# A helical minibinder against V-type proton ATPase subunit F

The target, eukaryotic V-type proton ATPase subunit F: MAEKRTLIAVIADEDTTTGLLLAGIGQITPETQEKNFFVYQEGKTTKEEITDKFNHFTEERDDIAILLINQHIAENIRARVDSFTNAFPAILEIPSKDHPYDPEKDSVLKRVRKLFGE

The starting design, a 64-residue minibinder: SEKDVLLEAIERFFEAIREGDEELIRIFATMLLEFFIYLREGDEEKLREFMAEFEEVIEELESQ

Backbone model:
Amino acid sequence: MAEKRTLIAVIADEDTTTGLLLAGIGQITPETQEKNFFVYQEGKTTKEEITDKFNHFTEERDDIAILLINQHIAENIRARVDSFTNAFPAILEIPSKDHPYDPEKDSVLKRVRKLFGE
Amino acid sequence: SEKDVLLEAIERFFEAIREGDEELIRIFATMLLEFFIYLREGDEEKLREFMAEFEEVIEELESQ
């Protein structure tokens, strides 16, 4: 219990982030006051900002087990997301109400196969 | 199998997100987090217990 302090990070649009935070996901880490979420704002958030947050959660942080990212946001940095080959943190491209998940752009099956050494 | 259970858990999580179901989002996100941690540690006993618990959750949801 005490050793399971592994966290979930979020890169998502406002509606998706709000829903996740209400469910208790992506909270602020109390000890560091770090947000475990980044809100994408359409028309304002740049690809560089998304890439920086992706790299922060996946490479700079060592306490993130899962990164949740809207698929439509991941498309902005597709080459970067696809180049991340480490098994952990696990990258899950999630749907939003306005942007349904498209398995042709990301195969969850392929990501799961990699975790099992396939 | 562990792979099949993980795939179903992910599918259920995506469905919960699409529906905006706060409780199901929390349930499946928590279960996914535990699953990934046990996979990382290679803890076969905890993975077996988790898969049994997951099936109970699914049966409970389907009985409604």

The site was a largely nonpolar surface of the target, built from strand residues (Ile8, Ile66, Leu68, Ala90, Ile94), neighboring loops and two helical patches, one around Ala23 and one running from Val108 to Phe116. The binder laid its first two helices across it. All structures and binding effects described here were computed, and none was measured in a laboratory. Each variant was made from, and compared with, the best design up to that point, called the working design.

## Around the turn between the helices

The first edit, E22I, replaced a glutamate early in the binder's second helix that lay against target Leu22 and Ala23. It was predicted to boost binding, and the variant became the working design. The isoleucine kept both contacts and also reached target Gly19. A branched hydrocarbon probably suited this nonpolar patch better than a carboxylate, which is costly to withdraw from water.

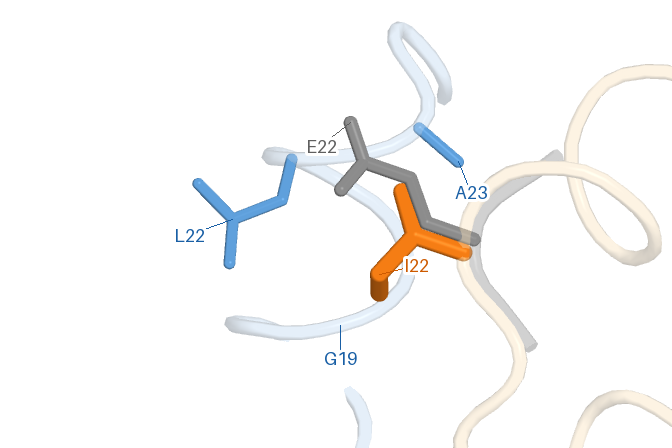
The binder's E22I edit beside target Gly19, Leu22 and Ala23, with the old side chain in gray, the new one in orange and target residues in blue. Here and below, any dashes link polar atoms that lie close in one sampled model; the text counts only contacts that most of the models share.

F13Y added a hydroxyl to a first-helix ring that rested on target Leu68. This was computed to be highly unfavorable, and Phe13 stayed. The model could no longer place the binder reliably, perhaps because the hydroxyl had neither room nor a hydrogen-bond partner in such greasy surroundings.

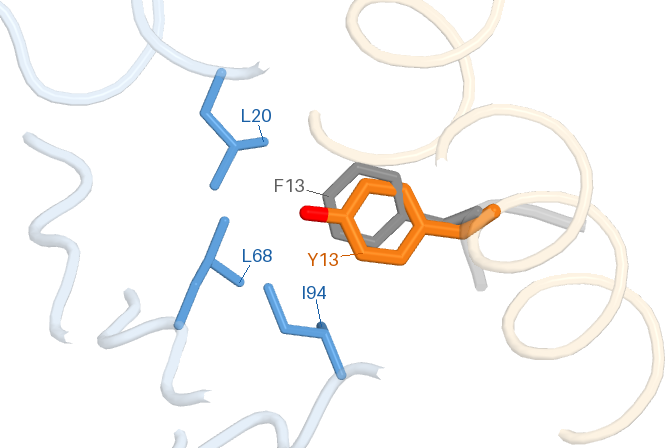
F13Y with target Leu20, Leu68 and Ile94.

E19L changed a glutamate at the end of the first helix that had no consistent contact with the target. The variant was predicted to bind better and was carried forward. The leucine made no lasting contact either, and binder Arg18 came away from target Pro95, so the contacts did not explain the gain.

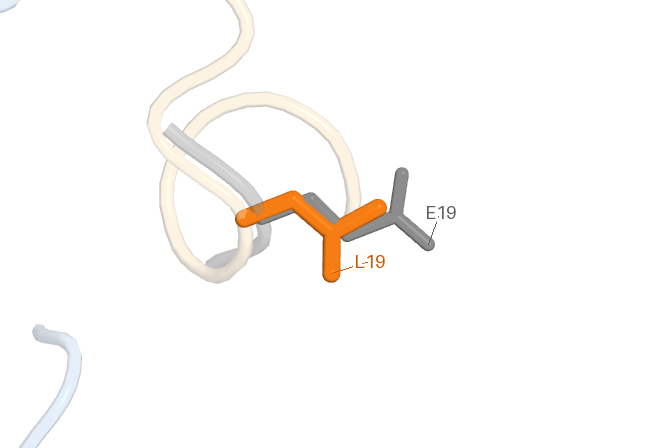
E19L, with no target residue near enough to be drawn.

F14R replaced a binder ring nestled among target Ile94, Pro95, Tyr101 and Val108. It was predicted to diminish binding and was dropped. The arginine hydrogen-bonded to the target's Tyr101 and Glu93 backbone and formed a salt bridge with Asp106, but gave up Ile94 and Val108. The new polar bonds apparently did not repay the lost hydrophobic packing.

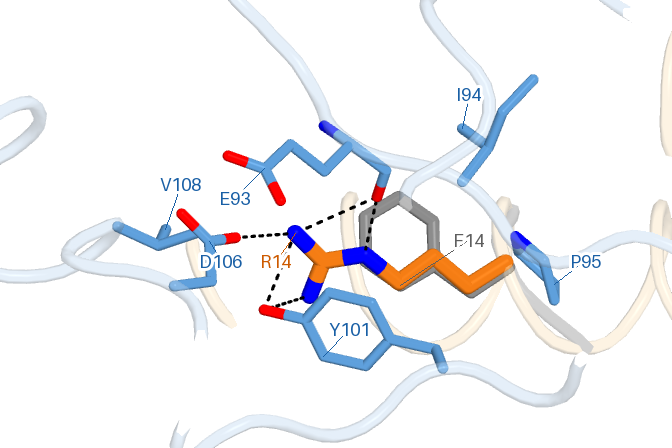
F14R among target Glu93, Ile94, Pro95, Tyr101, Asp106 and Val108.

## Facing Leu68 and the Ala23 helix

F13V/I22V shrank two binder side chains, one touching target Leu68 and the other Gly19, Leu22 and Ala23. The pair was predicted to bind far worse, and neither edit was kept. No dependable complex emerged. Smaller side chains may have left gaps, though the two effects could not be separated.

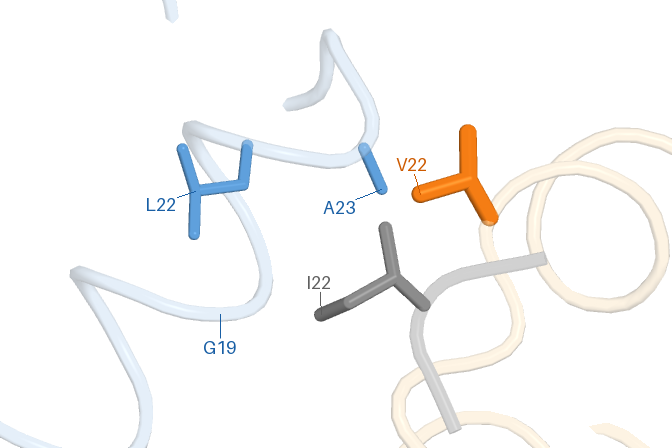
The I22V edit with target Gly19, Leu22 and Ala23.

I25W/R26Y put large aromatics in place of two binder residues that both leaned on target Ala23. Computed to be strongly unfavorable, it was set aside. The binder's position became uncertain, possibly because the rings crowded a close approach between helices.

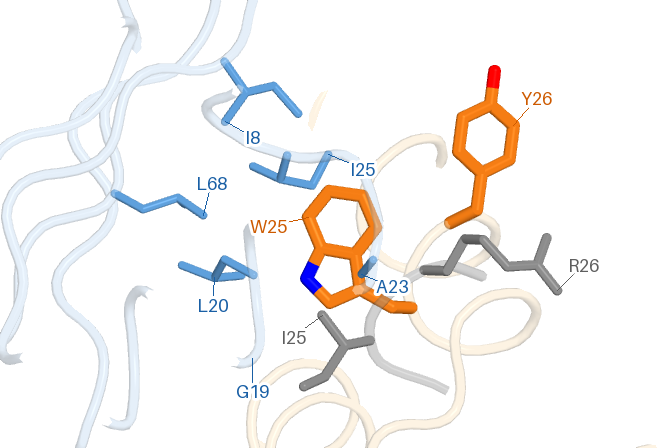
I25W/R26Y near target Ile8, Gly19, Leu20, Ala23, Ile25 and Leu68.

I25F then changed only the binder isoleucine that touched target Ala23. It too was predicted to diminish binding sharply and was discarded. Again there was no trustworthy pose. Since phenylalanine is just as nonpolar, shape seemed the likelier problem.

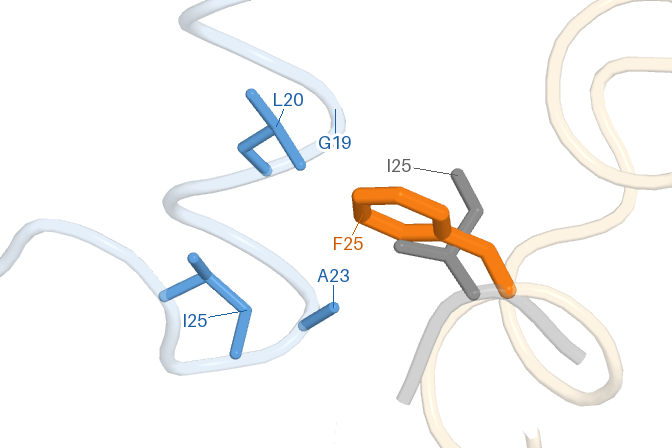
I25F with target Gly19, Leu20, Ala23 and Ile25.

## The edges near Phe116 and Arg5

E2L altered a glutamate at the binder's N-terminus that lay on target Phe116. The variant was predicted to bind worse, so Glu2 remained. The leucine still touched Phe116, while binder Leu39 lost its contact with that ring. Extra hydrophobicity at this edge may have disturbed the neighboring packing without adding any.

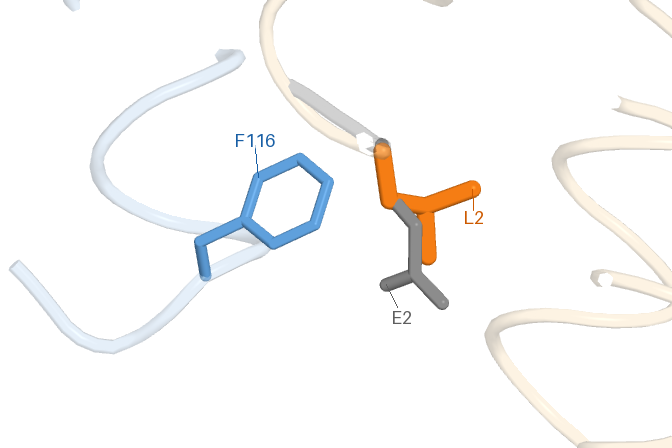
E2L beside target Phe116.

K3E/R40E reversed two binder charges. Lys3 had touched target Val112 and Phe116 and paired with Glu118, while Arg40 had rested on target Arg5 and Phe88 and hydrogen-bonded to the Arg5 backbone. Predicted binding was essentially unchanged, and the working design stood. Glu40 formed a salt bridge with target Arg5, and Glu3 formed one with target Arg113 but sat near the like-charged Glu118. Gains and losses may have canceled.

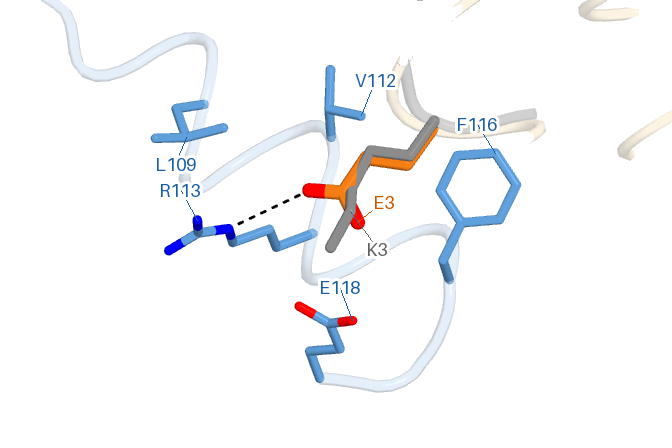
The K3E edit with target Leu109, Val112, Arg113, Phe116 and Glu118.

## The Ala23 helix and the Ile94 strand

I25P put proline in place of the binder isoleucine on target Ala23. It was computed to be very unfavorable and was not retained. The complex could not be modelled with confidence. Proline lacks the amide hydrogen that a helix uses and may have distorted the backbone, and like the aromatics it could not reproduce isoleucine's shape.

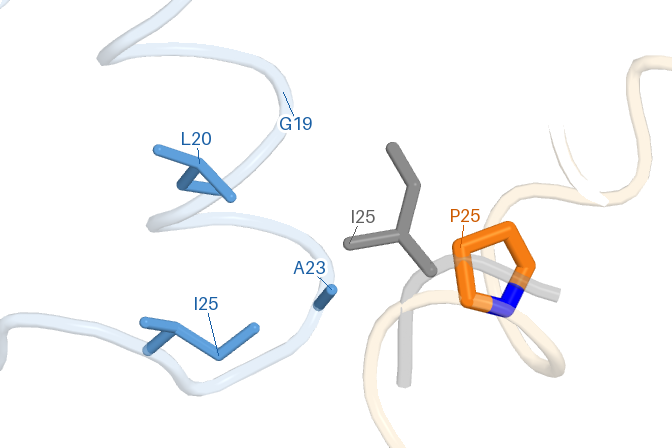
I25P, laid onto the earlier design's pose, with target Gly19, Leu20, Ala23 and Ile25.

I17Y enlarged a first-helix residue that sat against target Ile94. This variant was predicted to bind much worse and was dropped. The tyrosine left Ile94 to touch and hydrogen-bond with target Thr16, and binder Ile22 lost target Gly19. The ring was probably too long for the isoleucine's niche.

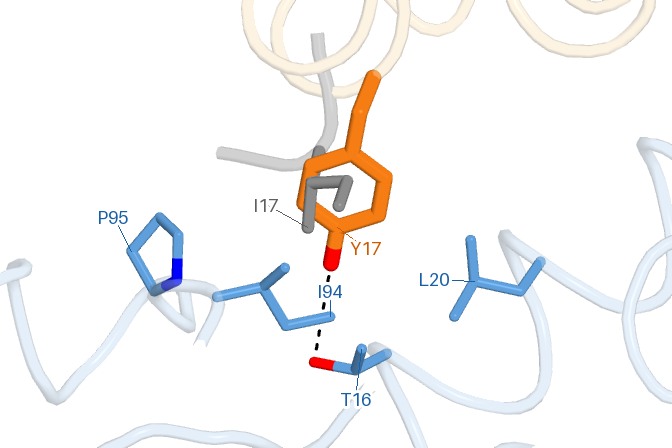
I17Y with target Thr16, Leu20, Ile94 and Pro95.

L6F/R18H changed binder Leu6, which touched target Val112, and Arg18, which only grazed target Ser96 and Lys97. Together the edits were predicted to diminish binding greatly, and both were discarded. Phe6 touched target Val112 and Phe116, while His18 met target Pro95, Lys97 and Pro100 and hydrogen-bonded to the Ser96 backbone. However, binder Glu2 lost target Phe116 and binder Phe36 lost target Phe88. The new contacts may have come at the expense of overall fit, but neither edit could be singled out.

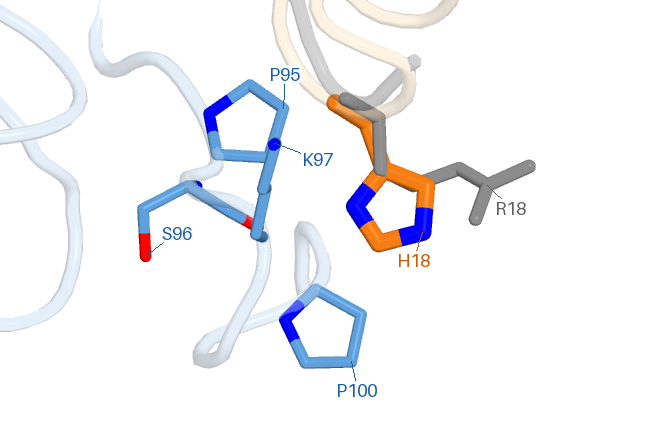
The R18H edit with target Pro95, Ser96, Lys97 and Pro100.

F13Y came up again, now alongside E19L, with the original binder ring still on target Leu68. Once more it was computed to be highly unfavorable and was not kept. The pose was again unresolved, reinforcing the impression that this position needed phenylalanine's size and nonpolar tip.

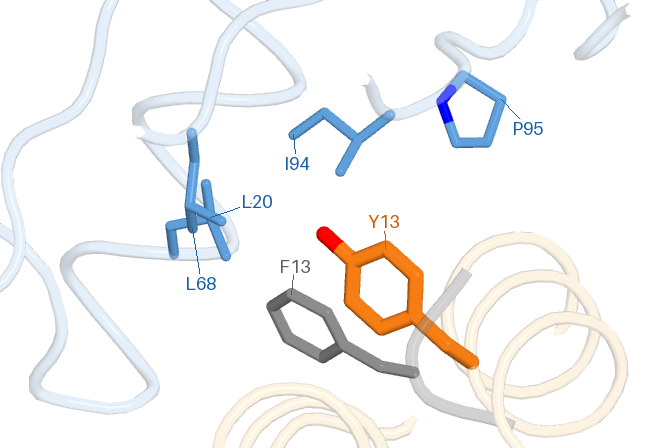
F13Y with target Leu20, Leu68, Ile94 and Pro95.

## The Phe88 side and the ends of the helices

F36Y/R40E edited the far end of the second helix. Binder Phe36 had touched target Ile66, Phe88, Ala90, Leu92 and Leu115, and Arg40 had lain on target Arg5 and Phe88, bonding to the Arg5 backbone. The combination was predicted to boost binding and became the working design. Tyr36 kept Ile66, Ala90 and Leu115, binder Ile10 picked up target Leu92, and Glu40 formed a salt bridge with target Arg5. Replacing a like charge with an opposite one plausibly helped, but R40E had also been part of an earlier neutral pair, and neither edit was tried alone.

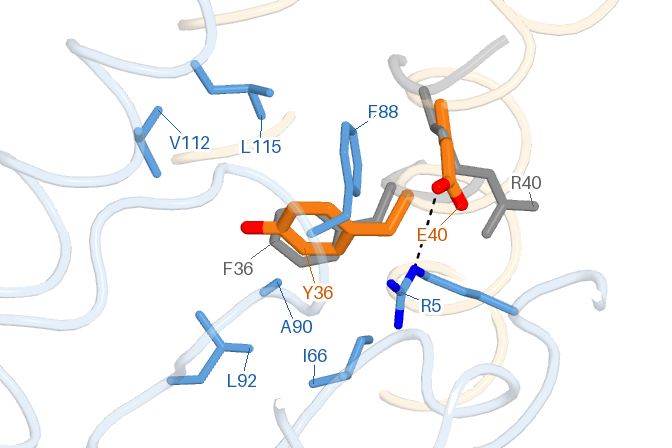
F36Y/R40E with target Arg5, Ile66, Phe88, Ala90, Leu92, Val112 and Leu115.

K3P/I27R replaced binder Lys3, which touched target Phe116 and paired with Glu118, and Ile27, which had no regular target contact. The computed effect was about neutral, and the edits were not adopted. Pro3 kept Phe116 but lost the salt bridge, and Arg27 found no steady partner. The bridge therefore looked dispensable, and proline is often tolerated in a helix's first turn.

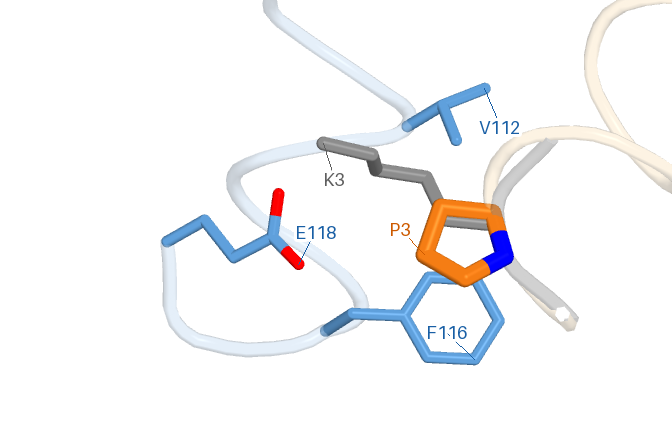
The K3P edit with target Val112, Phe116 and Glu118.

E40D shortened the binder glutamate that touched target Phe88 and paired with Arg5. It was computed to be unfavorable, so Glu40 stayed. The aspartate kept Phe88 but lost Arg5 altogether. With the charge unchanged, the likely cause was a reach one methylene too short.

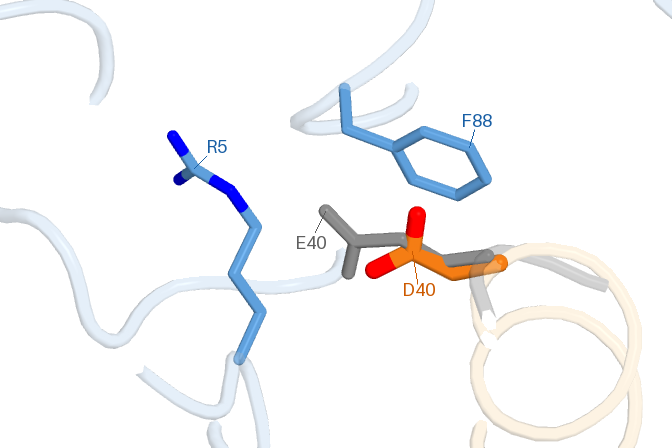
E40D with target Arg5 and Phe88.

## Along the second helix

R26M replaced a binder arginine that lay on target Ala23 and hydrogen-bonded to its backbone. The variant was predicted to bind far worse and was set aside. It gave no convincing pose. Methionine offers a long nonpolar chain but no hydrogen-bond donor, which suggested that the arginine's polar head helped anchor the binder.

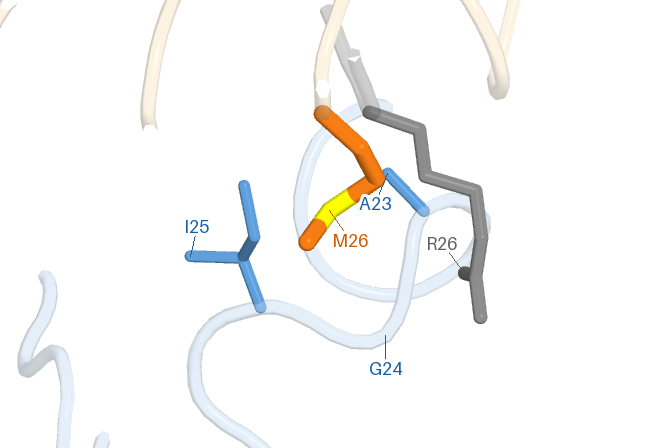
R26M with target Ala23, Gly24 and Ile25.

L32K charged a binder position that only brushed target Ile66 and Leu92. It was predicted to diminish binding severely and was not kept. The binder had no well-defined placement. Light as the leucine's contacts were, lysine probably brought an unpaired charge into a hydrophobic region, upsetting either the interface or the binder's own core.

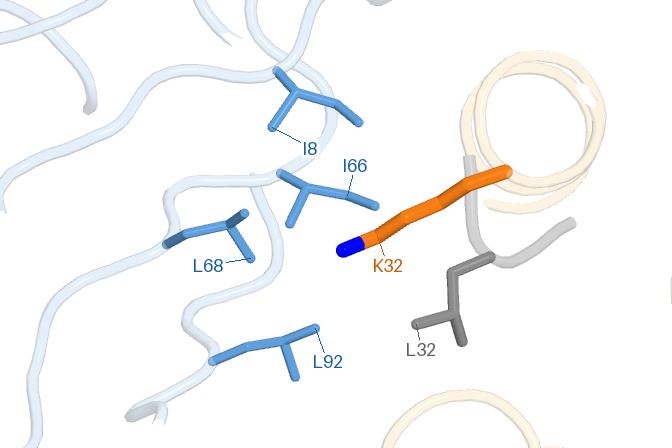
L32K, laid onto the earlier design's pose, with target Ile8, Ile66, Leu68 and Leu92.

K3P/Y38A changed binder Lys3, the partner of target Phe116 and Glu118, along with Tyr38, which had no persistent target contact. The pair was computed to be unfavorable and was dropped. Pro3 again touched only Phe116, Ala38 made no steady contact, and binder Phe14 and Ile17 lost target Val108 and Pro95, respectively. Because K3P had been tolerated with I27R, suspicion fell on Y38A, perhaps through lost packing within the binder, though it was never tested alone.

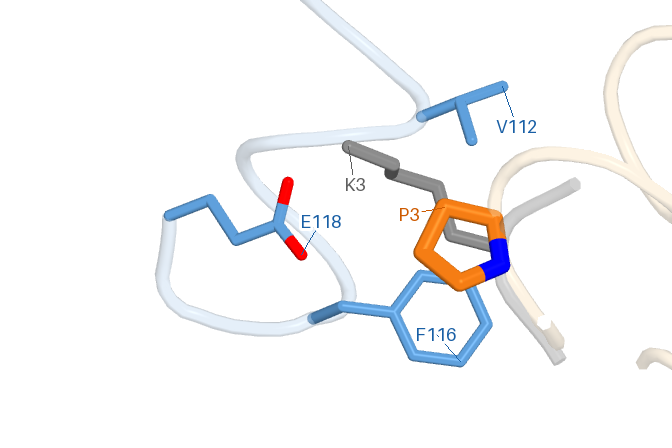
The K3P edit of this pair with target Val112, Phe116 and Glu118.

## What the target wants from a binder

The best design carried E19L/E22I/F36Y/R40E. It was predicted to bind far better than the start, with a confidently modelled interface.

Its sequence: SEKDVLLEAIERFFEAIRLGDIELIRIFATMLLEFYIYLEEGDEEKLREFMAEFEEVIEELESQ

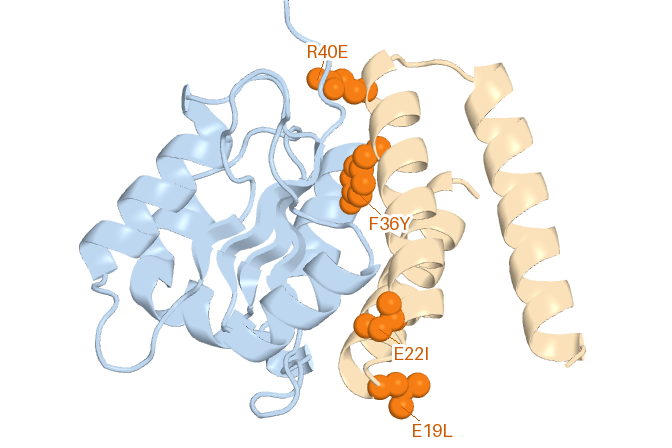
The whole final complex, with the target in pale blue, the binder in pale orange and the side chains that differ from the start as orange spheres.

The predictions favored a closely fitted hydrophobic face. On the binder's first helix, that meant phenylalanine at 13 against target Leu68, phenylalanine at 14 between target Ile94 and Val108, and a compact aliphatic residue at 17. Binder Leu6, Leu7 and Ile10 covered the target's Val108 to Phe116 helix, though none was varied alone. On the second helix, the predictions favored isoleucines at 22 and 25 against target Ala23, a nonpolar residue at 32, and an aromatic at 36 over target Ile66, Ala90 and Leu115.

The favored polar contacts were specific: arginine at binder position 26 for the backbone of target Ala23, and at 40 a glutamate, long enough to reach target Arg5. Binder position 3 appeared tolerant, while glutamate was preferred to leucine at 2, and leucine to glutamate at 19 for no evident reason. The predictions argued against charges or hydroxyls at the nonpolar positions 13, 14 and 32, bulky rings at 17 or 25, proline at 25, and trading well-fitted packing for extra hydrogen bonds.